A phenylalanine set in a loop, with an asparagine and another phenylalanine on a nearby helix, marks the site on this target, a PRELI/MSF1 domain-containing protein from Harpellales. A 65-residue minibinder was mutated against it, and each step was built on and compared with the current lead, the best design up to that point. Every structure and verdict on binding here came from computation, and none was measured.

Target sequence: MVKFYGNTFSFNVDWNTVTFAYLNRYPNPYASHVQSADTIEHKFDPETKTLKIVRLYKKINSAPSWSSVFLKNNSAYIMEEISVCFETQTLETKQRNITHTRLLVVEDSLKITSEIDQINKEFVTSCNSEGRMFSKFGYGLGSRIEGFSLKRIKENFNKSRKGLTYAIEVLKEKRRLSGTAQL

Starting binder: MKRRLRRRDIVDLIFYAAYMAAFNKGKNKEEIIQDYLDYYSDQFSPKERKKAIKEIKKLIKKLEK

Predicted structure:
Amino acid sequence: MVKFYGNTFSFNVDWNTVTFAYLNRYPNPYASHVQSADTIEHKFDPETKTLKIVRLYKKINSAPSWSSVFLKNNSAYIMEEISVCFETQTLETKQRNITHTRLLVVEDSLKITSEIDQINKEFVTSCNSEGRMFSKFGYGLGSRIEGFSLKRIKENFNKSRKGLTYAIEVLKEKRRLSGTAQL
Amino acid sequence: MKRRLRRRDIVDLIFYAAYMAAFNKGKNKEEIIQDYLDYYSDQFSPKERKKAIKEIKKLIKKLEK
């Protein structure tokens, strides 16, 4: 069974700032469930001027207490594939769990683009996130697992947005401390 | 002083800073390099910072050729 979720939000800052913050967002206070975050590969494609990044995350588990009897290990590994196209000012990423896949697969995507604010006529950065999850369980247990996972996915979207916002604010503060480069 | 950057983290810093600076439209390259270095300023030594600046600039020149 497949369930779909979406969330759109924006920042009143340029795409380069948001892209910087995204790539450097860990650690942050909203990501205590992310135990480790490691870039395991990066490559540049000069034909498309696209930076490809592969990251591995270890996340502390999020299964509900009633399922702890079935799950020996409460951590999961998530793989993220990031694509940064400088020509179109587009960051795209996809994440999926690579452990516990017989129980549930959760796929998240995020697209970060440069846009013009219709009201202020300034460039802003738009973020469109989507999630999918699917389970091969067919007889009620899958529905319970999917219901728990839906709540967790929505919580993780909120934490991810707050974590990105935090990283943007840290960068802004570091810029202020570096002096008057804004002139 | 906070936790030091791992060697892998410094390699990533050099890589991201160089590509972002080389292909950025609308911002000065020095500002982008400064953003990356200042964001992590409390996590590496002045010697590491100077070496990273040299490596970032070297990679930018390679990318622009």

Step 1 combined F23V, K25G and Y39W. Binder Phe23 had rested against target Phe44, Lys49 and Phe86, Lys25 had formed a salt bridge with target Glu87, and Tyr39 had lain against target Phe20, Val170 and Leu171. The variant scored far below the current lead. No reliable complex was predicted, and with three interface residues altered, the cause could not be singled out.

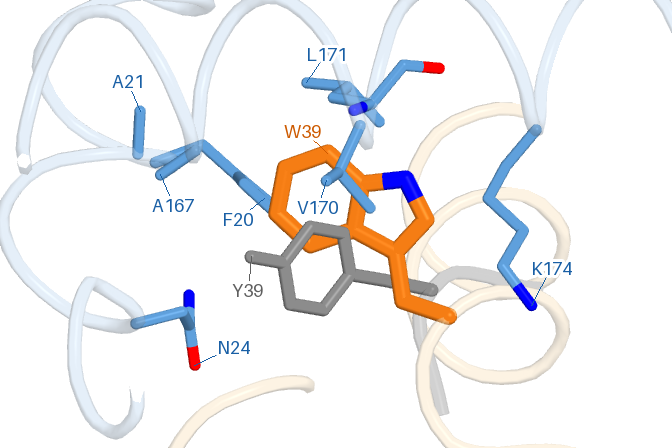
Y39W overlaid on the earlier pose near target Phe20, Val170 and Leu171, with the old side chain gray, the new one orange and target residues blue. Only one of the repeated predictions is pictured each time, with dashes for its possible hydrogen bonds; the text follows the consensus of the predictions, so the two can differ.

Step 2 made F23I alone, replacing the ring that met target Phe44, Lys49 and Phe86. It too scored far below the current lead, without a dependable pose. Isoleucine is hydrophobic but shorter and branched near the backbone, so this patch probably needed the reach and flat face of a ring.

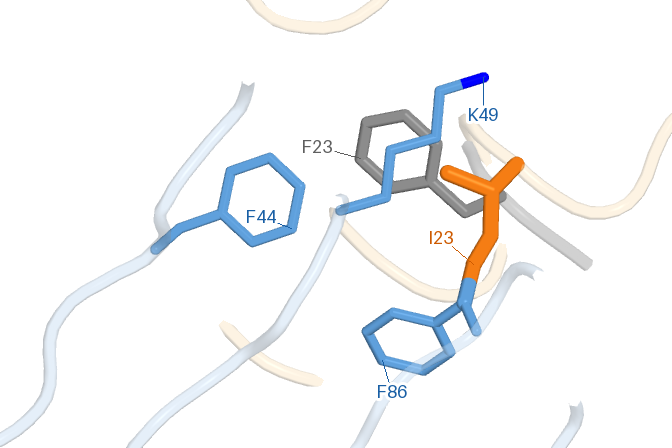
F23I beside target Phe44, Lys49 and Phe86.

In step 3 came F15Y, K27D and D42E. Binder Phe15 had touched target His42 and Leu51, Lys27 had paired with target Asp14 while lying near Arg175, and Asp42 had grazed target Lys174. The score fell below the current lead's. Tyr15 kept only His42, Glu42 still just brushed Lys174, and Asp27 found no lasting partner. An acid may have been ill suited near target Asp14, though that mutation was not isolated.

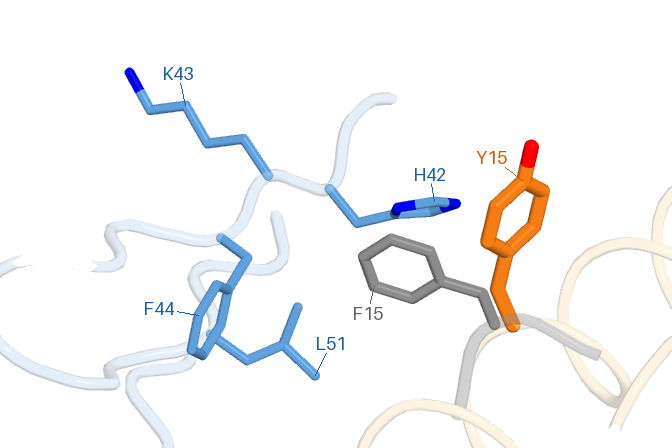
F15Y with target His42, Lys43, Phe44 and Leu51.

Step 4 paired F15Y, at the same His42 and Leu51 contact, with Y40W, where the binder's tyrosine had leaned on and hydrogen-bonded to target Asn24. It scored about level with the current lead, which was retained. Trp40 preserved both interactions, and Tyr15 again let go of Leu51. Both positions seemed to tolerate another aromatic residue.

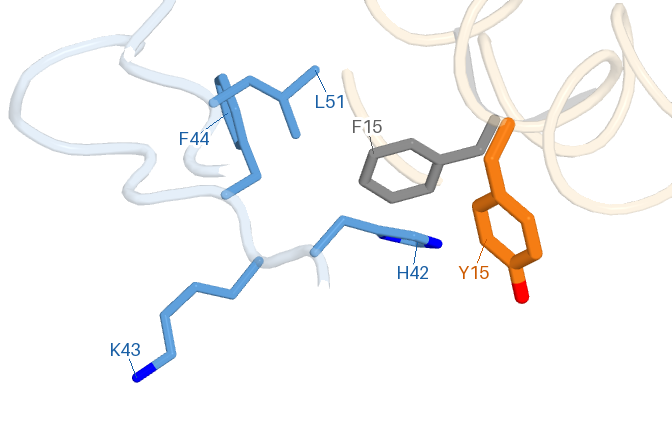
F15Y among target His42, Lys43, Phe44 and Leu51.

Step 5 introduced R3F at a binder loop arginine with no persistent target contact. This scored far below the current lead. Phe3 reached target Tyr26, Pro27 and Val34 through Ala37, but the pose shifted. Binder Tyr16 left target Thr39 and Ile53 for Thr19, Phe20 and Phe86, and Phe15 lost Leu51. The new contacts apparently came at the expense of the first helix's seating.

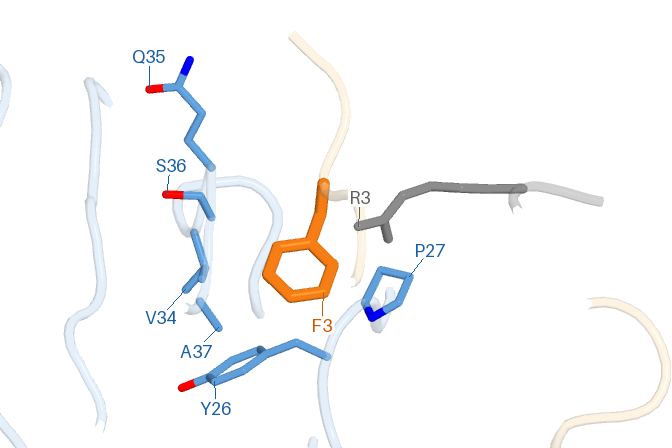
R3F by target Tyr26, Pro27 and Val34 through Ala37, with the old binder overlaid on the new pose.

D12T and Y16V made up step 6. Binder Asp12 had sat against target Thr39, while Tyr16 had hydrogen-bonded to that threonine and touched target Ile53. The pair landed far below the current lead. Thr12 only skimmed Thr39 and His42, Val16 met target Phe20 and Leu23 instead, and binder Lys27 lost its salt bridge. Together the substitutions may have loosened the first helix from the target's strands.

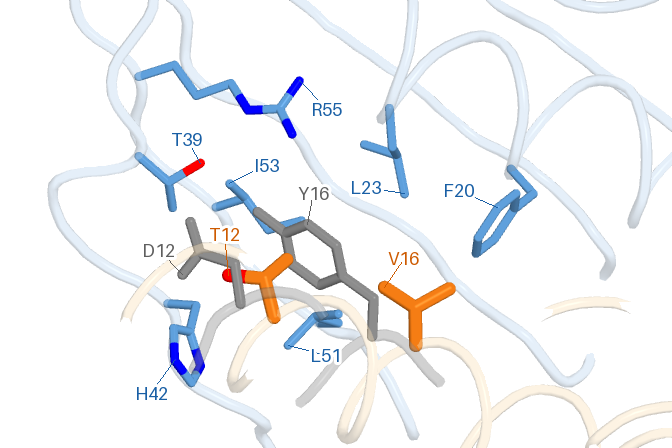
Y16V and D12T near target Phe20, Leu23, Thr39, His42 and Ile53.

Step 7 tried Y19R, K25A and E31D. Binder Tyr19 had contacted target Phe44 and Phe86, Lys25 had paired with target Glu87, and Glu31 had no regular partner. The variant scored far below the current lead and could not be placed with confidence. A charge between two phenylalanines was a plausible cause, as was the removal of the lysine.

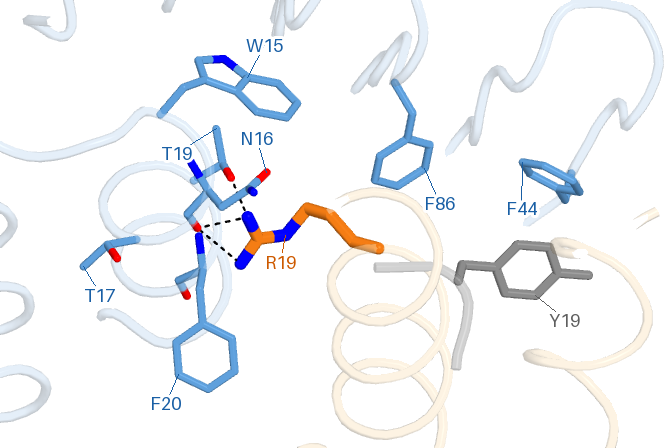
Y19R with target residues including Phe20, Phe44 and Phe86.

Step 8 was D12F, at the binder aspartate resting on target Thr39. Its score came in below the current lead's. Phe12 took up target Ile53, while binder Tyr16 gave up Ile53 and Thr39 and moved to target Thr19, Phe20 and Phe86. The bulky ring seemed to displace its neighbour from an existing contact.

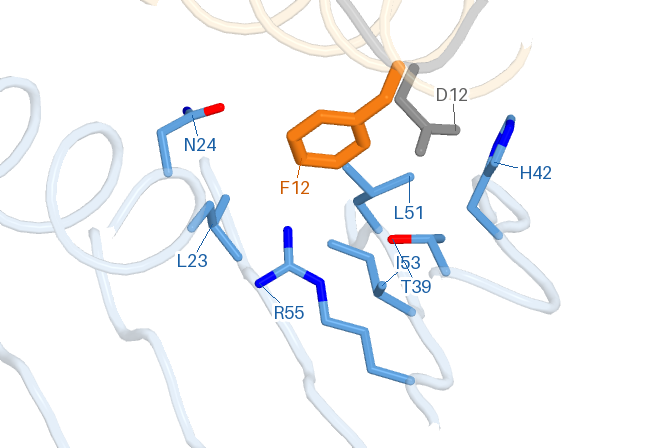
D12F near target Thr39, His42, Leu51 and Ile53.

Step 9 brought N24D and D38S. Binder Asn24 had hydrogen-bonded to target Asn16, and binder Asp38 to target Ser178. The result scored far below the current lead, with no trustworthy pose. A new negative charge in the loop near target Asp14 and Glu87 might have been unfavorable, but the two mutations were not separated.

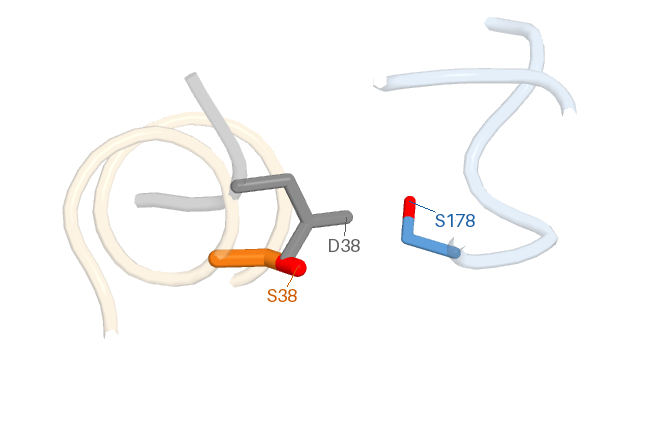
D38S beside target Ser178.

Step 10 joined R8K, Y39F and L59K. Binder Arg8 had formed a salt bridge with target Asp38, Tyr39 had covered target Phe20, Val170 and Leu171, and Leu59 had made no consistent target contact. This variant also fell far below the current lead. No convincing complex emerged, so contacts could not show whether the shorter cation, the missing hydroxyl or a disturbed third helix was responsible.

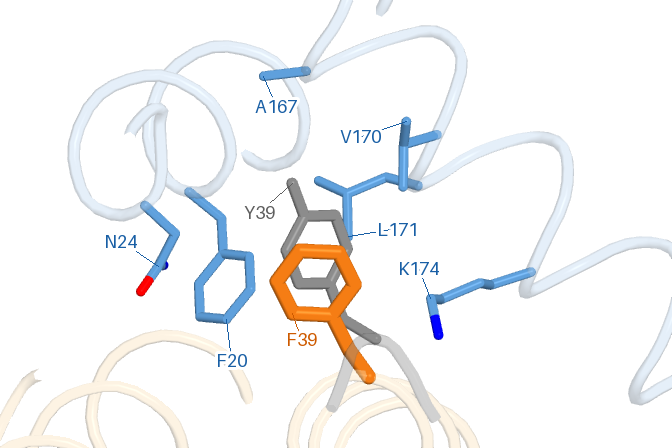
Y39F near target Phe20, Asn24, Val170 and Leu171.

Step 11 applied R3W, at the unengaged loop arginine, and Y19V, at the binder tyrosine touching target Phe44 and Phe86. The design scored above the current lead and replaced it, carrying both mutations forward. Trp3 settled on target Tyr26, Pro27, Val34, Ser36 and Ala37, and Val19 kept both phenylalanines while adding target Leu51. Binder Tyr16 moved its hydrogen bond from target Thr39 to His42. Since Phe3 had reached the same patch and fared poorly, an aromatic there was not enough. The larger indole, the compact valine or their combination may have let loop and helix fit at once.

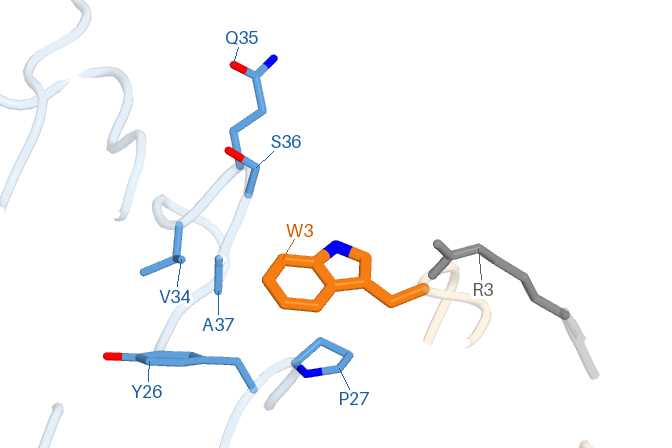
R3W by target Tyr26, Pro27 and Val34 through Ala37, with the old binder overlaid on the new pose.

Step 12 tested F23I, Y36M and Y39M. Binder Phe23 had met target Phe44, Lys49 and Phe86, and both tyrosines had touched target Phe20. Tyr39 had also reached Val170, Leu171 and the backbone of target Asn24. The score dropped far below the current lead's, and no credible pose was found. F23I had done as much alone in the starting design, so little could be learned about the methionines.

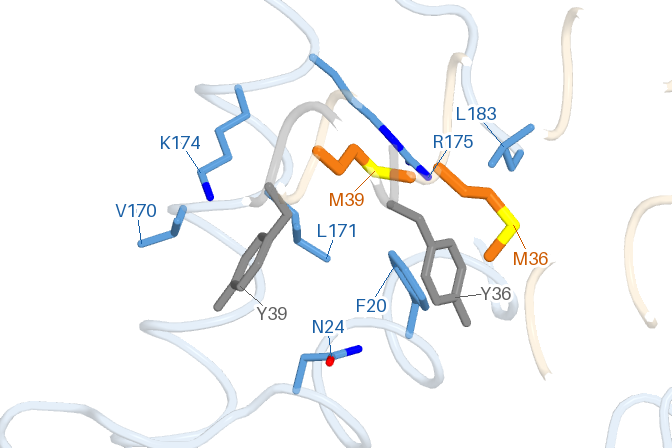
Y39M and Y36M near target Phe20, Asn24, Val170 and Leu171.

R6K and M20I followed in step 13. Binder Arg6 had been salt-bridged to target Asp38, and Met20 had lain on target Thr19 and Phe86. Together they scored far below the current lead, leaving the pose uncertain. Both swaps kept the general chemistry, which suggested that length or shape mattered at one position or both.

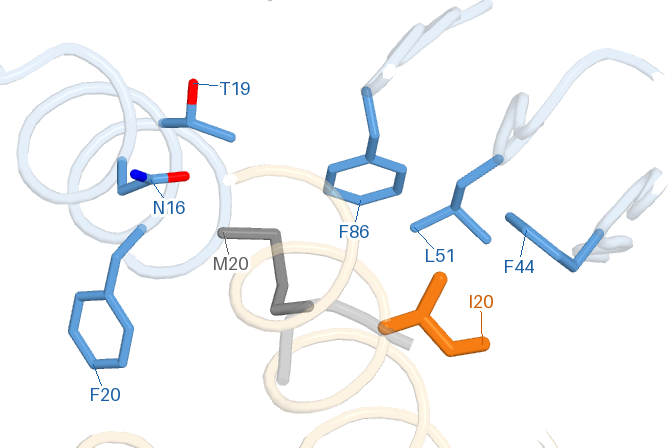
M20I overlaid on the earlier pose near target Asn16, Thr19, Phe20 and Phe86.

Step 14 made K27Y. The binder lysine had paired with target Asp14 and touched Asn16, but lay close to the like charge of Arg175. The mutant scored above the current lead and took its place. Tyr27 rested on Asp14 and Asn16, while binder Asn24 gained target Trp15 and Phe86, and Trp3 gained Gln35. A neutral ring probably relieved the repulsion and covered enough surface to outweigh the lost salt bridge.

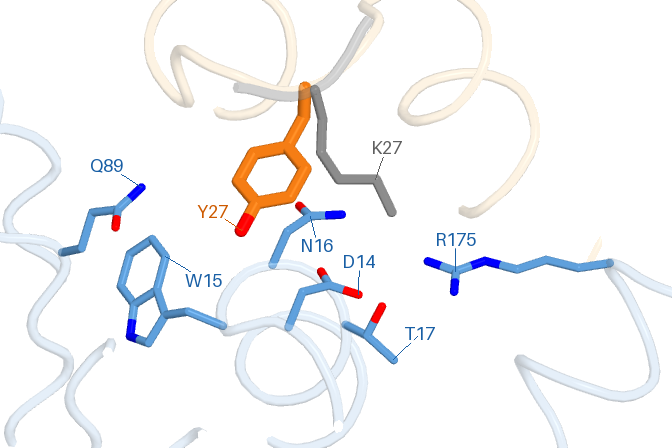
K27Y with target Asp14, Asn16, Thr17 and Arg175.

Step 15 was Y16I, at a binder tyrosine that had hydrogen-bonded to target His42 and pressed against it and Ile53. The score was about even with the current lead's, and the mutation was not kept. Ile16 held Ile53, and binder Asp12 picked up a hydrogen bond to His42, perhaps compensating for the missing hydroxyl. Binder Asp9 came near target Asp38, a like charge.

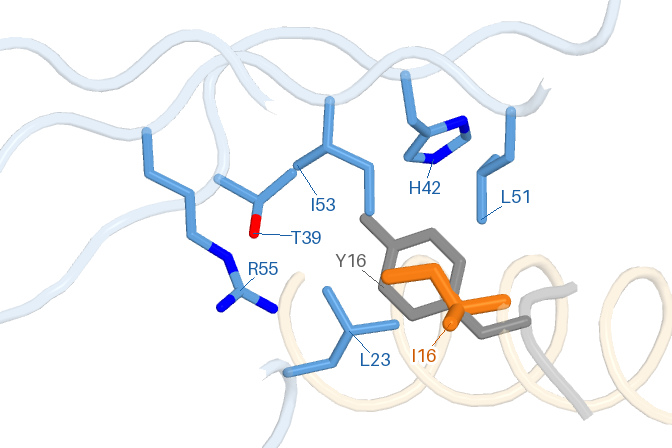
Y16I near target Thr39, His42, Leu51 and Ile53.

Step 16 combined V11K, Y16I and N24S. Binder Val11 had no stable target contact, Tyr16 had engaged target His42 and Ile53, and Asn24 had touched target Trp15 and Phe86 while hydrogen-bonding to Asn16. The variant scored above the current lead and succeeded it. Ile16 and Asp12 behaved as in step 15, Ser24 kept the bond to Asn16, Lys11 stayed unengaged, and binder Asp38 lost target Ser178. Y16I alone had been neutral, so the gain likely involved V11K or N24S, though the contacts did not explain it.

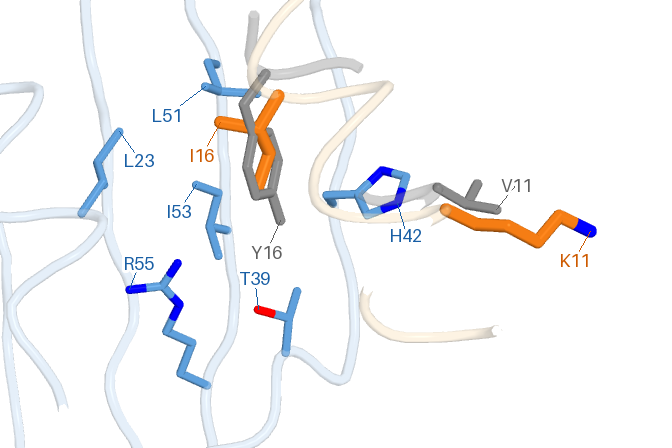
Y16I and V11K, with target Thr39, His42, Leu51 and Ile53.

That design was the best overall. It carried R3W, V11K, Y16I, Y19V, N24S and K27Y, scored far above the start, and had a confidently predicted interface.

Final binder: MKWRLRRRDIKDLIFIAAVMAAFSKGYNKEEIIQDYLDYYSDQFSPKERKKAIKEIKKLIKKLEK

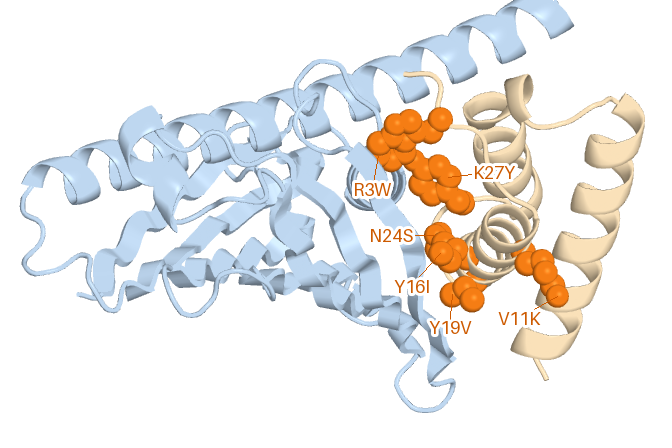
The whole final complex, target pale blue and binder pale orange, with side chains that differ from the start as orange spheres.

The predictions favored a hydrophobic face on the binder's first helix against target Phe44, Leu51, Ile53 and Phe86. Phe23 had the clearest support, joined by an aromatic at 15, isoleucine or tyrosine at 16, valine at 19 and methionine at 20. On the second helix, Tyr36, Tyr39 and Asp35 covered target Phe20, Asp35 paired with target Arg175, and an aromatic hydrogen-bonding residue at 40 met target Asn24. In the loops, the favored design placed tryptophan at 3 on the patch around target Tyr26, arginine at 6 by target Asp38, a small neutral polar residue at 24 by target Asn16, and tyrosine at 27 by target Asp14.

The single mutations predicted to be harmful were isoleucine at 23 and phenylalanine at 3 or 12. Evidence from combined mutations was less certain, but it argued for caution over arginine at 19, acids at 24 or 27, and replacing Arg6, Met20, Lys25 or Tyr39.